Side-chain substitutions in a minibinder against an Anaeromyxobacter thioesterase

The target is a thioesterase superfamily protein from Anaeromyxobacter: MDRFTQTFTVRWGDCDMNGHVRNTMYSEYAIETRMAYLTEHGFGYEQLAAHMIGPVLLREEIDYQREIRAGETVTVDLVVLGLSPEGGKWRFRQDLFRPNGKQAARVVVLGGWMDLRTRHLVPAPAALGEAIGNLPRAPEFQELPPLGSSRK

The starting design is a 72-residue minibinder: STYRIRRELRSAEYDEASGTFHLEVEVVLSRGEDGEEERTFSVSFDATAAELDDDEDGADVTEPLFAAFVAS

Predicted complex (target, then binder):
């Protein structure tokens, strides 16, 4: 499976008064990387809206390991840690790398596709599920329980 | 040393009359080897669907807690 990454140039506005990337920006680089993948595979913002679905994060964990400074570039990857059989829930791991290749942070998210009308998690549309299934899987990948295996 | 923030949605209840969600988010902040220093907060807030689209993980609401933790 081909690696998917996005690279960002850190701007002055991304930083705090100490010249270091603000903590919230790590999550935003991760979100932008996820959305870039979806957009490239035909599920950008407008296409998700047309399917009446939106992503919802149930849990986000960020490990901050190294500081990143203005003017540096940051490379963010995207791998799958878990996927429910119907594609309605997903767990991603995204590592953020400095230009020297050292890891600056790790973002792990658990989320799912919410039907905007019913506000329940729903299976992924077939093409969306296929696109996510084509991402590389981490060695610690574990299948998630099917939707509806726990309470609503 | 390293820092960790974990945000977990504990409940989300939708009020159709107002068009808002009432959210409860658990925030766990940790630092040090093996998470030796850890603090847990429970944050409740209301948000519209549009506000959630703009702040998918509740970062705007929880950031002050994290900033205070890092500064301490």
């Amino acid at each position: 499976m081909d690696r998917f990454t996005q690279t960002f140039t850190v701007r002055w506005g991304d930083c705090d008064m100490n010249g270091h990337v603000r903590n919230t920006m790590y999550s935003e680089y991760a979100i932008e990387t996820r959305m870039a993948y979806l957009t490239e595979h035909g599920f950008g913002y407008e296409q998700l809206a047309a399917h009446m679905i939106g992503p919802v994060l149930l849990r986000e964990e960020i490990d901050y390991q190294r500081e990143i400074r203005a003017g540096e570039t940051v490379t963010v990857d995207l791998v799958v840690l878990g996927l429910s059989p119907e594609g309605g829930k997903w767990r991603f791991r995204q590592d953020l790398f400095r230009p020297n290749g050292k890891q600056a942070a790790r973002v792990v998210v658990l989320g799912g596709w919410m039907d905007l009308r019913t506000r329940h998690l729903v299976p992924a549309p077939a093409a969306l599920g296929e696109a996510i299934g084509n991402l590389p899987r981490a060695p610690e990948f574990q299948e998630l329980p099917p939707l509806g295996s726990s309470r609503k | 040393s390293t820092y960790r923030i974990r945000r977990e949605l504990r409940s989300a209840e939708y009020d159709e009359a107002s068009g808002t969600f009432h959210l409860e988010v658990e925030v766990v902040l940790s630092r040090g080897e093996d998470g030796e220093e850890e603090r847990t907060f429970s944050v409740s807030f209301d948000a519209t669907a549009a506000e959630l689209d703009d702040d998918e993980d509740g970062a705007d609401v929880t950031e002050p807690l994290f900033a205070a933790f890092v500064a301490s």

The binder's first strand pairs with a target strand through backbone hydrogen bonds to the target's Leu58, Glu60, Ile62 and Tyr64. This stretch mixes hydrophobic and charged side chains, and the site also includes the target's helical Asn23 and Thr24 and its loop residue Arg119. All structures and binding outcomes here are computed predictions, with no experimental measurements behind them.

Each round makes substitutions in the binder and compares the result with the working design, the best variant so far.

Round 1. Problem: What is the predicted effect of glutamate 56 to serine on binding? Solution: Positive. In a binder loop, Glu56 rests against the target's Leu57, whereas serine makes no lasting contact. Elsewhere, binder Phe21 gains contact with the target's Met114. Removing a charge from beside a hydrophobic side chain may be what helps. Ser56 enters the working design.

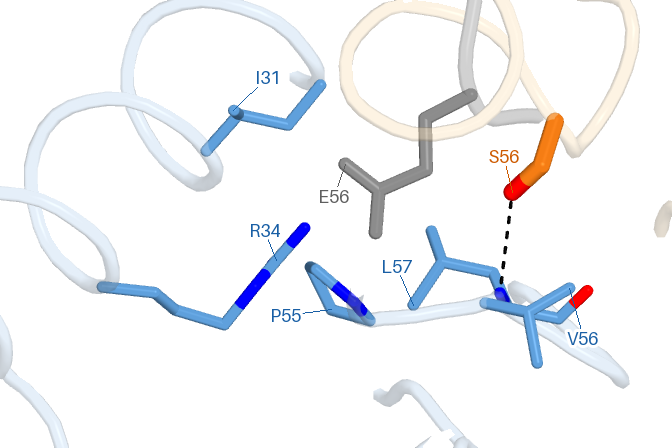
Glutamate 56 (gray) to serine (orange), with target residues including Pro55, Val56 and Leu57 in blue. The close-ups each come from a single predicted structure, whose polar contacts are dashed; only those that persist from model to model count as bonds in the text.

Round 2. Problem: Would you keep the tyrosine 3 to valine variant or drop it? Solution: Either way; predicted binding hardly shifts. Valine gives up the ring's packing against the target's Tyr64 but retains the backbone hydrogen bond, suggesting that this strand position can do without a ring. The working design keeps Tyr3.

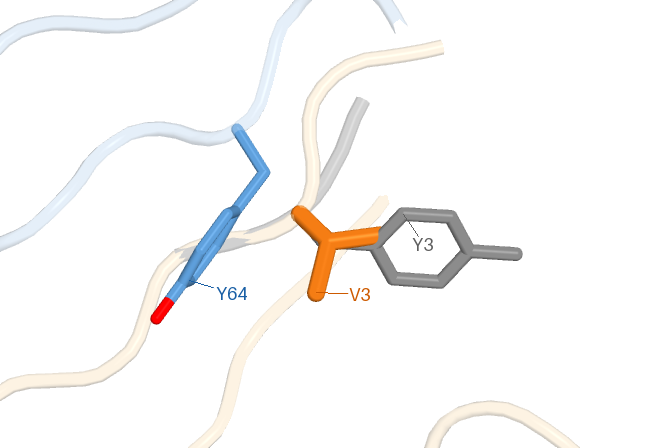
Tyrosine 3 to valine, beside the target's Tyr64.

Round 3. Problem: Does phenylalanine 66 to methionine leave affinity intact? Solution: Yes, predicted affinity is intact. Phe66, on the binder's second helix, lies against the target's Asn23 and Tyr64, while methionine only grazes Asn23. The contacts do not explain why that loss is tolerated. Phe66 stays.

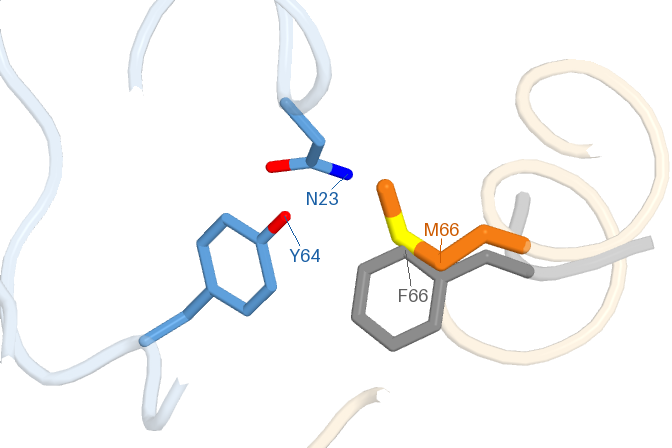
Phenylalanine 66 to methionine, with the target's Asn23 and Tyr64.

Round 4. Problem: How would arginine 7 to alanine, with aspartate 60 to serine, change the interaction? Solution: The pair is predicted to weaken it greatly. Binder Arg7 forms a backbone hydrogen bond and a salt bridge with the target's Glu60, while binder Asp60 sits near the like-charged target Glu28. The variant cannot be placed reliably. Losing the bridge is a plausible cause, though neither substitution is tested alone. Both are dropped.

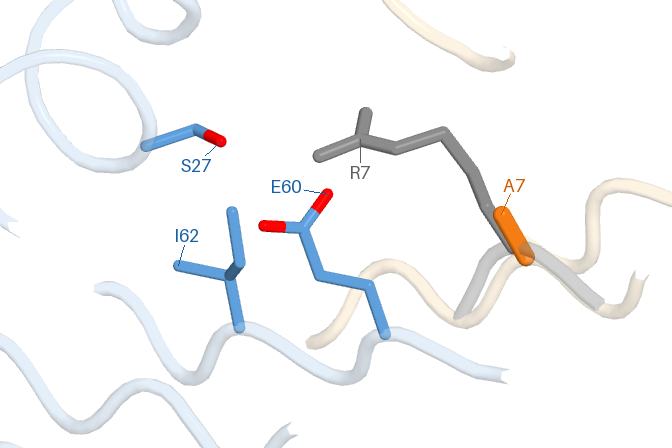
Arginine 7 to alanine, with the target's Ser27, Glu60 and Ile62.

Round 5. Problem: Is binding preserved, improved or reduced following threonine 2 to leucine? Solution: Preserved, by prediction. At the start of the binder's first strand, Thr2 only brushes the target's Tyr64. Leucine makes a backbone hydrogen bond there and leans on the target's Gln65, with no evident benefit. Thr2 stays.

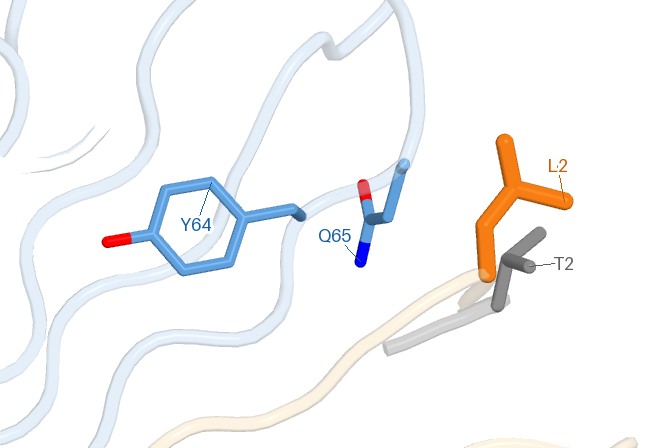
Threonine 2 to leucine, near the target's Tyr64 and Gln65.

Round 6. Problem: What is the predicted effect of glutamate 16 to arginine plus alanine 59 to glycine? Solution: Negative. Binder loop position 16 loses its salt bridge to the target's Arg119, and binder position 59 loses most of its contact with the target's Thr24. Glycine may also loosen the second helix. Either substitution could be responsible, and neither is kept.

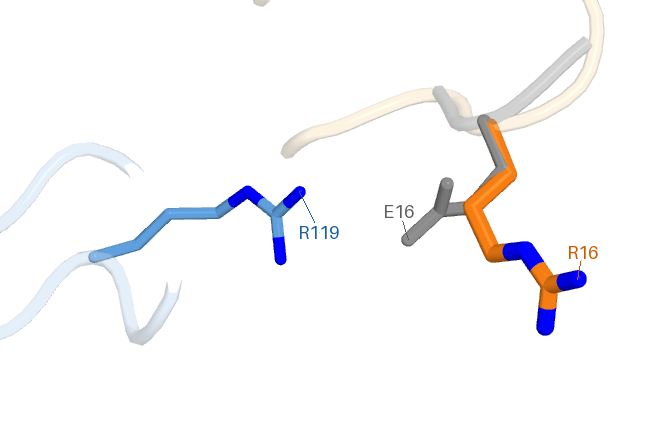
Glutamate 16 to arginine, with the target's Arg119.

Round 7. Problem: Would you keep or drop a variant combining leucine 9 to tyrosine and glutamate 16 to tyrosine? Solution: Drop it; predicted binding suffers badly. Binder Leu9 meets the target's Leu58 through both backbone and side chain, and binder Glu16 pairs with the target's Arg119. With two tyrosines, no dependable arrangement emerges. Crowding at the strand, the missing charge, or both may be to blame.

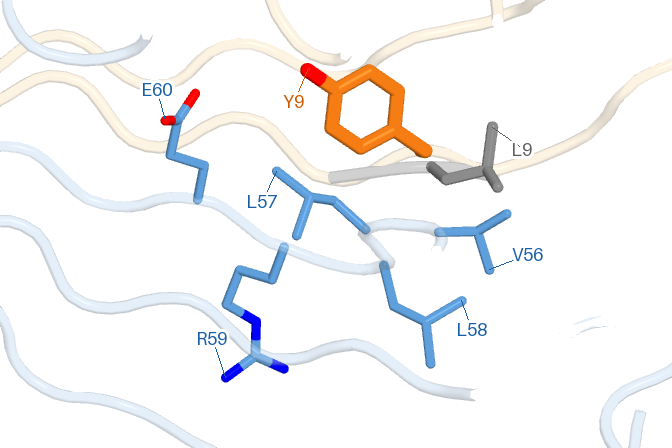
Leucine 9 to tyrosine, along the target's Val56 through Glu60.

Round 8. Problem: Does arginine 4 to tyrosine, with aspartate 53 to glutamate, leave affinity intact? Solution: No, predicted affinity drops steeply. Binder Arg4 forms a salt bridge with the target's Asp63, while binder Asp53 skims the target's Gly54 and Pro55. The variant's placement is uncertain. Tyrosine cannot supply the bridge, but the longer acid may also contribute. Neither is kept.

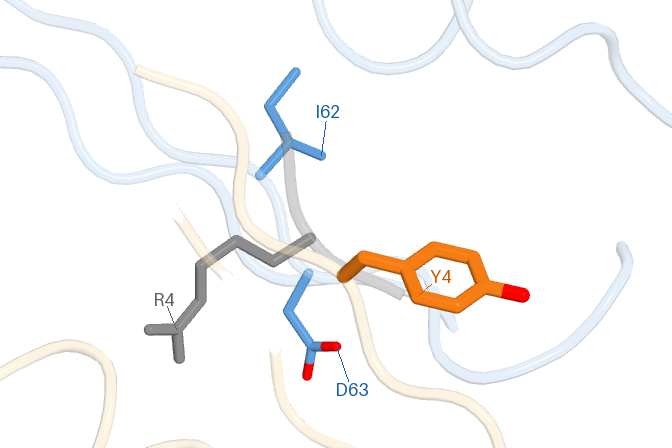
Arginine 4 to tyrosine, with the target's Ile62 and Asp63.

Round 9. Problem: How would phenylalanine 21 to aspartate change the interaction? Solution: It is predicted to make little difference. On the binder's second strand, packing against the target's Met114 and Arg119 gives way to a salt bridge with that arginine. Binder Glu16 loses its own bridge, so one acid seems simply to replace another. Phe21 stays.

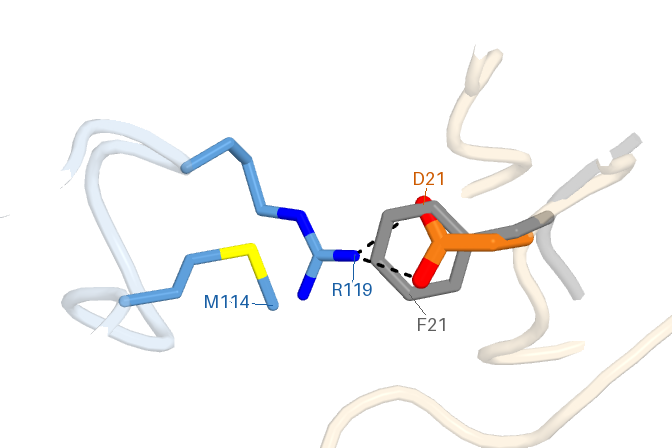
Phenylalanine 21 to aspartate, with the target's Met114 and Arg119.

Round 10. Problem: Is binding preserved, improved or reduced following arginine 6 to asparagine? Solution: Reduced, in the model. Binder Arg6 lies along the target's Arg59 and Glu61, forming a salt bridge with the latter. The shorter, neutral asparagine scarcely reaches them, although binder Leu52 gains contact with the target's Met114. Arginine's reach and pairing apparently outweigh any repulsion from Arg59, and Arg6 stays.

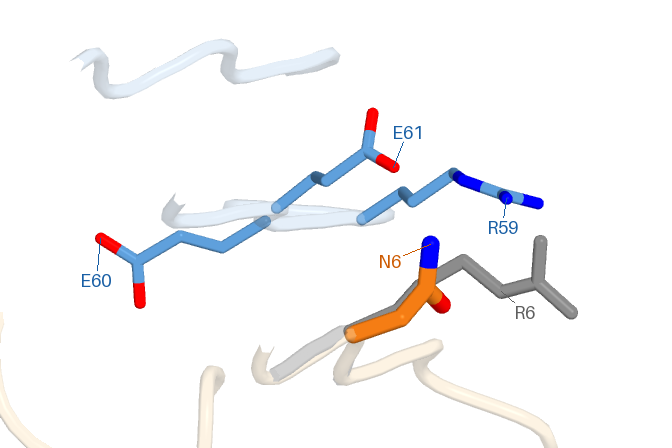
Arginine 6 to asparagine, with the target's Arg59, Glu60 and Glu61.

Round 11. Problem: What is the predicted effect of leucine 9 to isoleucine? Solution: Neutral. The backbone hydrogen bond to the target's Leu58 survives, though packing there is lost, as is binder Ala59's contact with the target's Thr24. Strand pairing may matter more here than the exact side-chain fit. Leu9 stays.

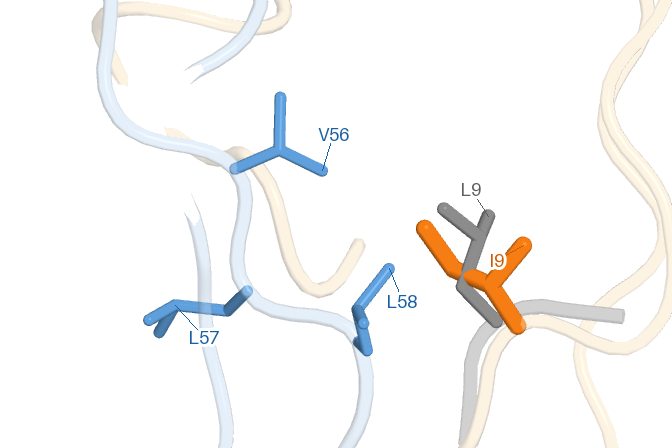
Leucine 9 to isoleucine, with the target's Val56, Leu57 and Leu58.

Round 12. Problem: Would you keep or drop arginine 7 to tyrosine combined with phenylalanine 66 to threonine? Solution: Drop it; predicted binding suffers severely. The substitutions remove the charge that pairs with the target's Glu60 and the ring that meets its Asn23 and Tyr64. Threonine also suits helices poorly. No trustworthy complex results, and the two effects cannot be separated.

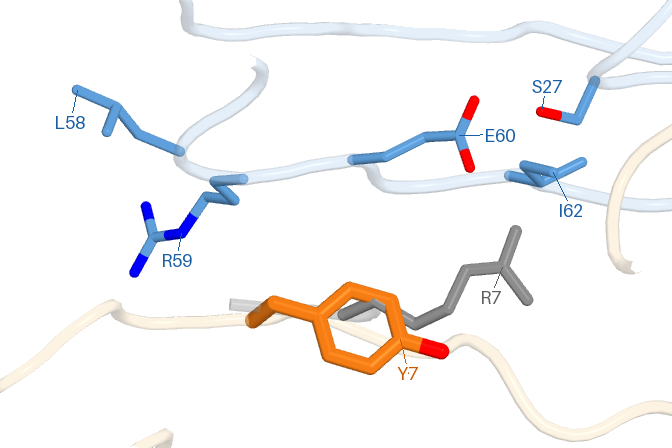
Arginine 7 to tyrosine, overlaid on the earlier design's pose, with target residues including Glu60 and Ile62.

Round 13. Problem: Does aspartate 57 to leucine leave affinity unchanged? Solution: No, predicted affinity increases greatly. The binder's loop aspartate sits near the target's Glu60, a like charge. Leucine instead settles against the target's Leu57 and Arg59. Binder Leu52 gains contact with the target's Val56, while binder Ala59 leaves the target's Thr24. Replacing repulsion with nonpolar packing probably explains the gain. The leucine joins the working design.

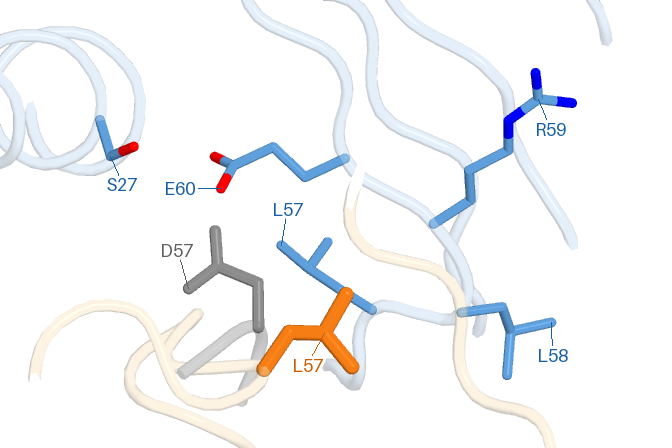
Aspartate 57 to leucine, with the target's Ser27 and Leu57 through Glu60.

Round 14. Problem: How would isoleucine 5 to leucine, with arginine 7 to tyrosine, change the interaction? Solution: The pair is expected to weaken it sharply. Both backbone hydrogen bonds persist, but position 5 stops packing against the target's Ile62 and Tyr64, and position 7 loses its bridge to the target's Glu60. Contacts elsewhere with the target's Val56, Leu57 and Met114 also lapse. Backbone pairing alone appears insufficient, and both substitutions are dropped.

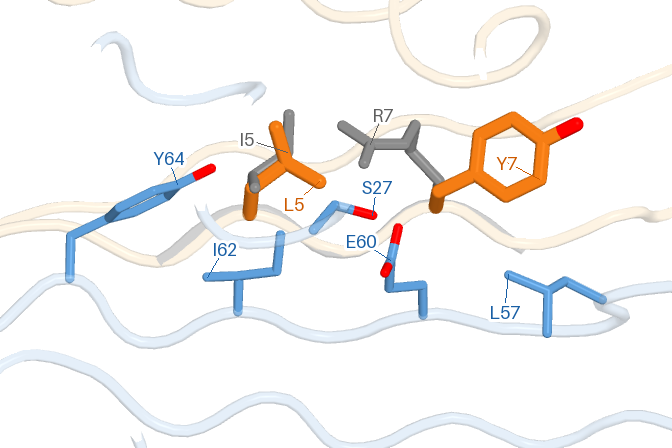
Isoleucine 5 to leucine and arginine 7 to tyrosine, near the target's Glu60, Ile62 and Tyr64.

Round 15. Problem: Is binding preserved, improved or reduced following tyrosine 14 to glutamine and phenylalanine 66 to histidine? Solution: Greatly reduced, by prediction. Gln14 still meets the target's Arg119, and His66 retains its predecessor's packing while adding a hydrogen bond to the target's Asn23. However, binder Glu16, Phe21 and Leu52 lose their respective links to the target's Arg119, Met114 and Val56. The more polar pair may shift the binder's seating. Neither is kept.

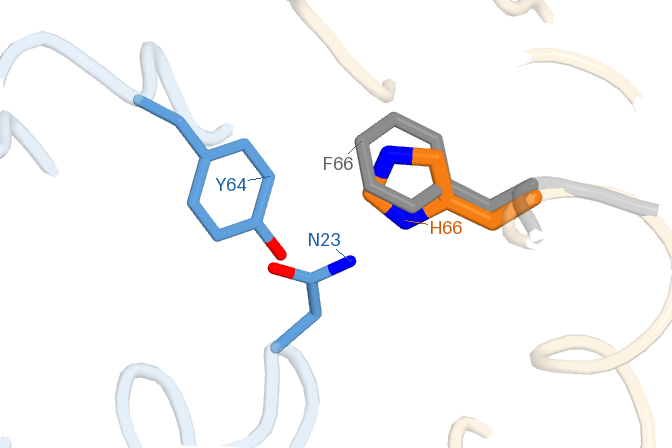
Phenylalanine 66 to histidine, with the target's Asn23 and Tyr64.

Round 16. Problem: What is the predicted effect of phenylalanine 66 to proline? Solution: Strongly negative. The ring that meets the target's Asn23 and Tyr64 is gone, and the binder has no reliable placement. Since methionine is tolerated with little contact, proline probably does its harm by distorting the helix. Phe66 stays.

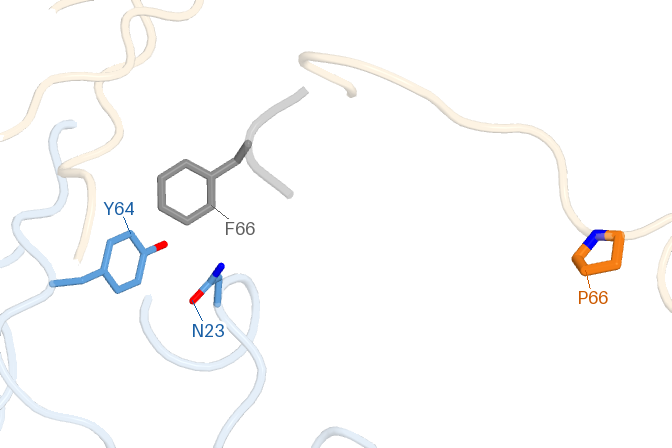
Proline in place of phenylalanine 66, overlaid on the earlier design's pose, with the target's Asn23 and Tyr64.

Round 17. Problem: Would you keep the leucine 57 to asparagine variant or drop it? Solution: Drop it; predicted binding suffers heavily. Asparagine still touches the target's Leu57 but loses its Arg59, and binder Leu52 parts from the target's Val56. Because asparagine is uncharged, leucine's advantage over aspartate likely involves hydrophobic packing as well as charge removal.

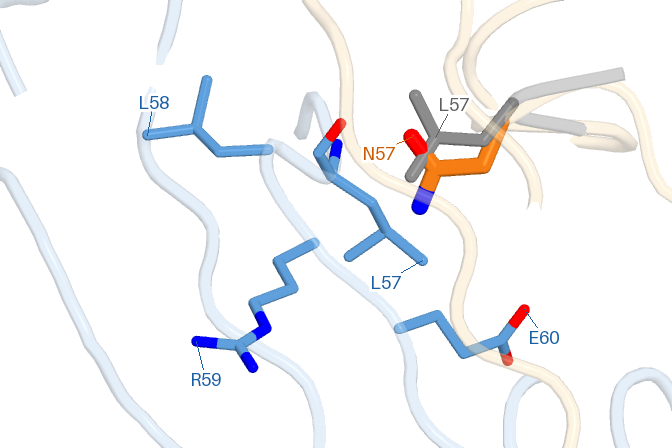
Leucine 57 to asparagine, with the target's Leu57 through Glu60.

Round 18. Problem: Does leucine 52 to phenylalanine, with aspartate 53 to leucine, leave affinity unchanged? Solution: No, predicted affinity increases. On the binder's first helix, Phe52 keeps contact with the target's Val56 and adds Met114, which binder Phe21 relinquishes. Position 53 moves from the target's Gly54 and Pro55 to its Gly54, Met114 and Leu116. Binder Ser56 now hydrogen bonds to the backbone of the target's Leu57, and binder Leu57 reaches the target's Glu60. Fuller coverage of a hydrophobic patch likely helps, though each substitution's share is unknown. Both enter the working design.

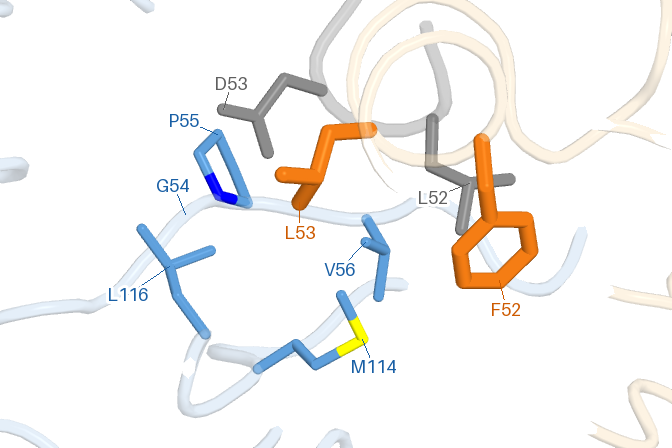
Leucine 52 to phenylalanine and aspartate 53 to leucine, near the target's Gly54, Val56, Met114 and Leu116.

Round 19. Problem: How would arginine 4 to lysine, with glutamate 8 to phenylalanine, change the interaction? Solution: The pair is predicted to weaken it. Lys4 keeps the bridge to the target's Asp63 and adds one to Glu61, Phe8 still rests on the target's Arg59, and binder Glu63 gains a hydrogen bond to the target's Asn23. Yet binder Arg6, Ser56 and Leu57 lose their respective contacts with the target's Arg59, Leu57 and Leu58. Those losses may outweigh the gains, and neither substitution is kept.

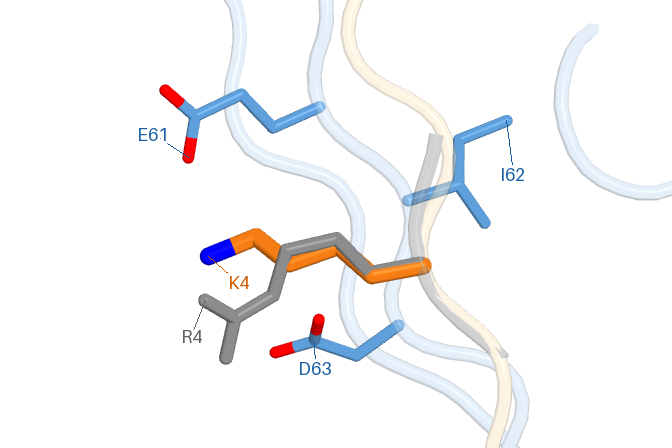
Arginine 4 to lysine, with the target's Glu61, Ile62 and Asp63.

The best design overall comes from round 18 and carries Phe52, Leu53, Ser56 and Leu57. Its interface is modelled with confidence, and it is predicted to bind far better than the start: STYRIRRELRSAEYDEASGTFHLEVEVVLSRGEDGEEERTFSVSFDATAAEFLDDSLGADVTEPLFAAFVAS

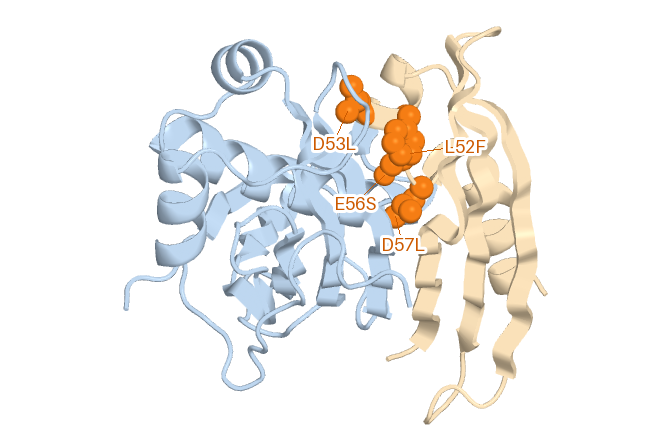
The final complex, with the target pale blue, the binder pale orange and side chains that differ from the start as orange spheres.

The predictions favor a binder strand paired with the target from Leu58 to Tyr64. Along it, they favor Ile5 against the target's Ile62, leucine or isoleucine at position 9, and arginines at 4, 6 and 7 facing the target's Asp63, Glu61 and Glu60. Support for Arg4, Ile5 and Arg7 comes only from paired substitutions, as does that for Glu16 opposite the target's Arg119.

Beside the strand, they favor hydrophobic cover: leucine at binder position 57, and Phe52 with Leu53 over the target's Val56, Met114 and Leu116. Small, neutral serine suits binder position 56, phenylalanine or methionine suits 66, and positions 2, 3 and 21 allow some latitude. The predictions argue against glutamate at 56, aspartate or asparagine at 57, proline at 66, and stripping the strand of its positive charges.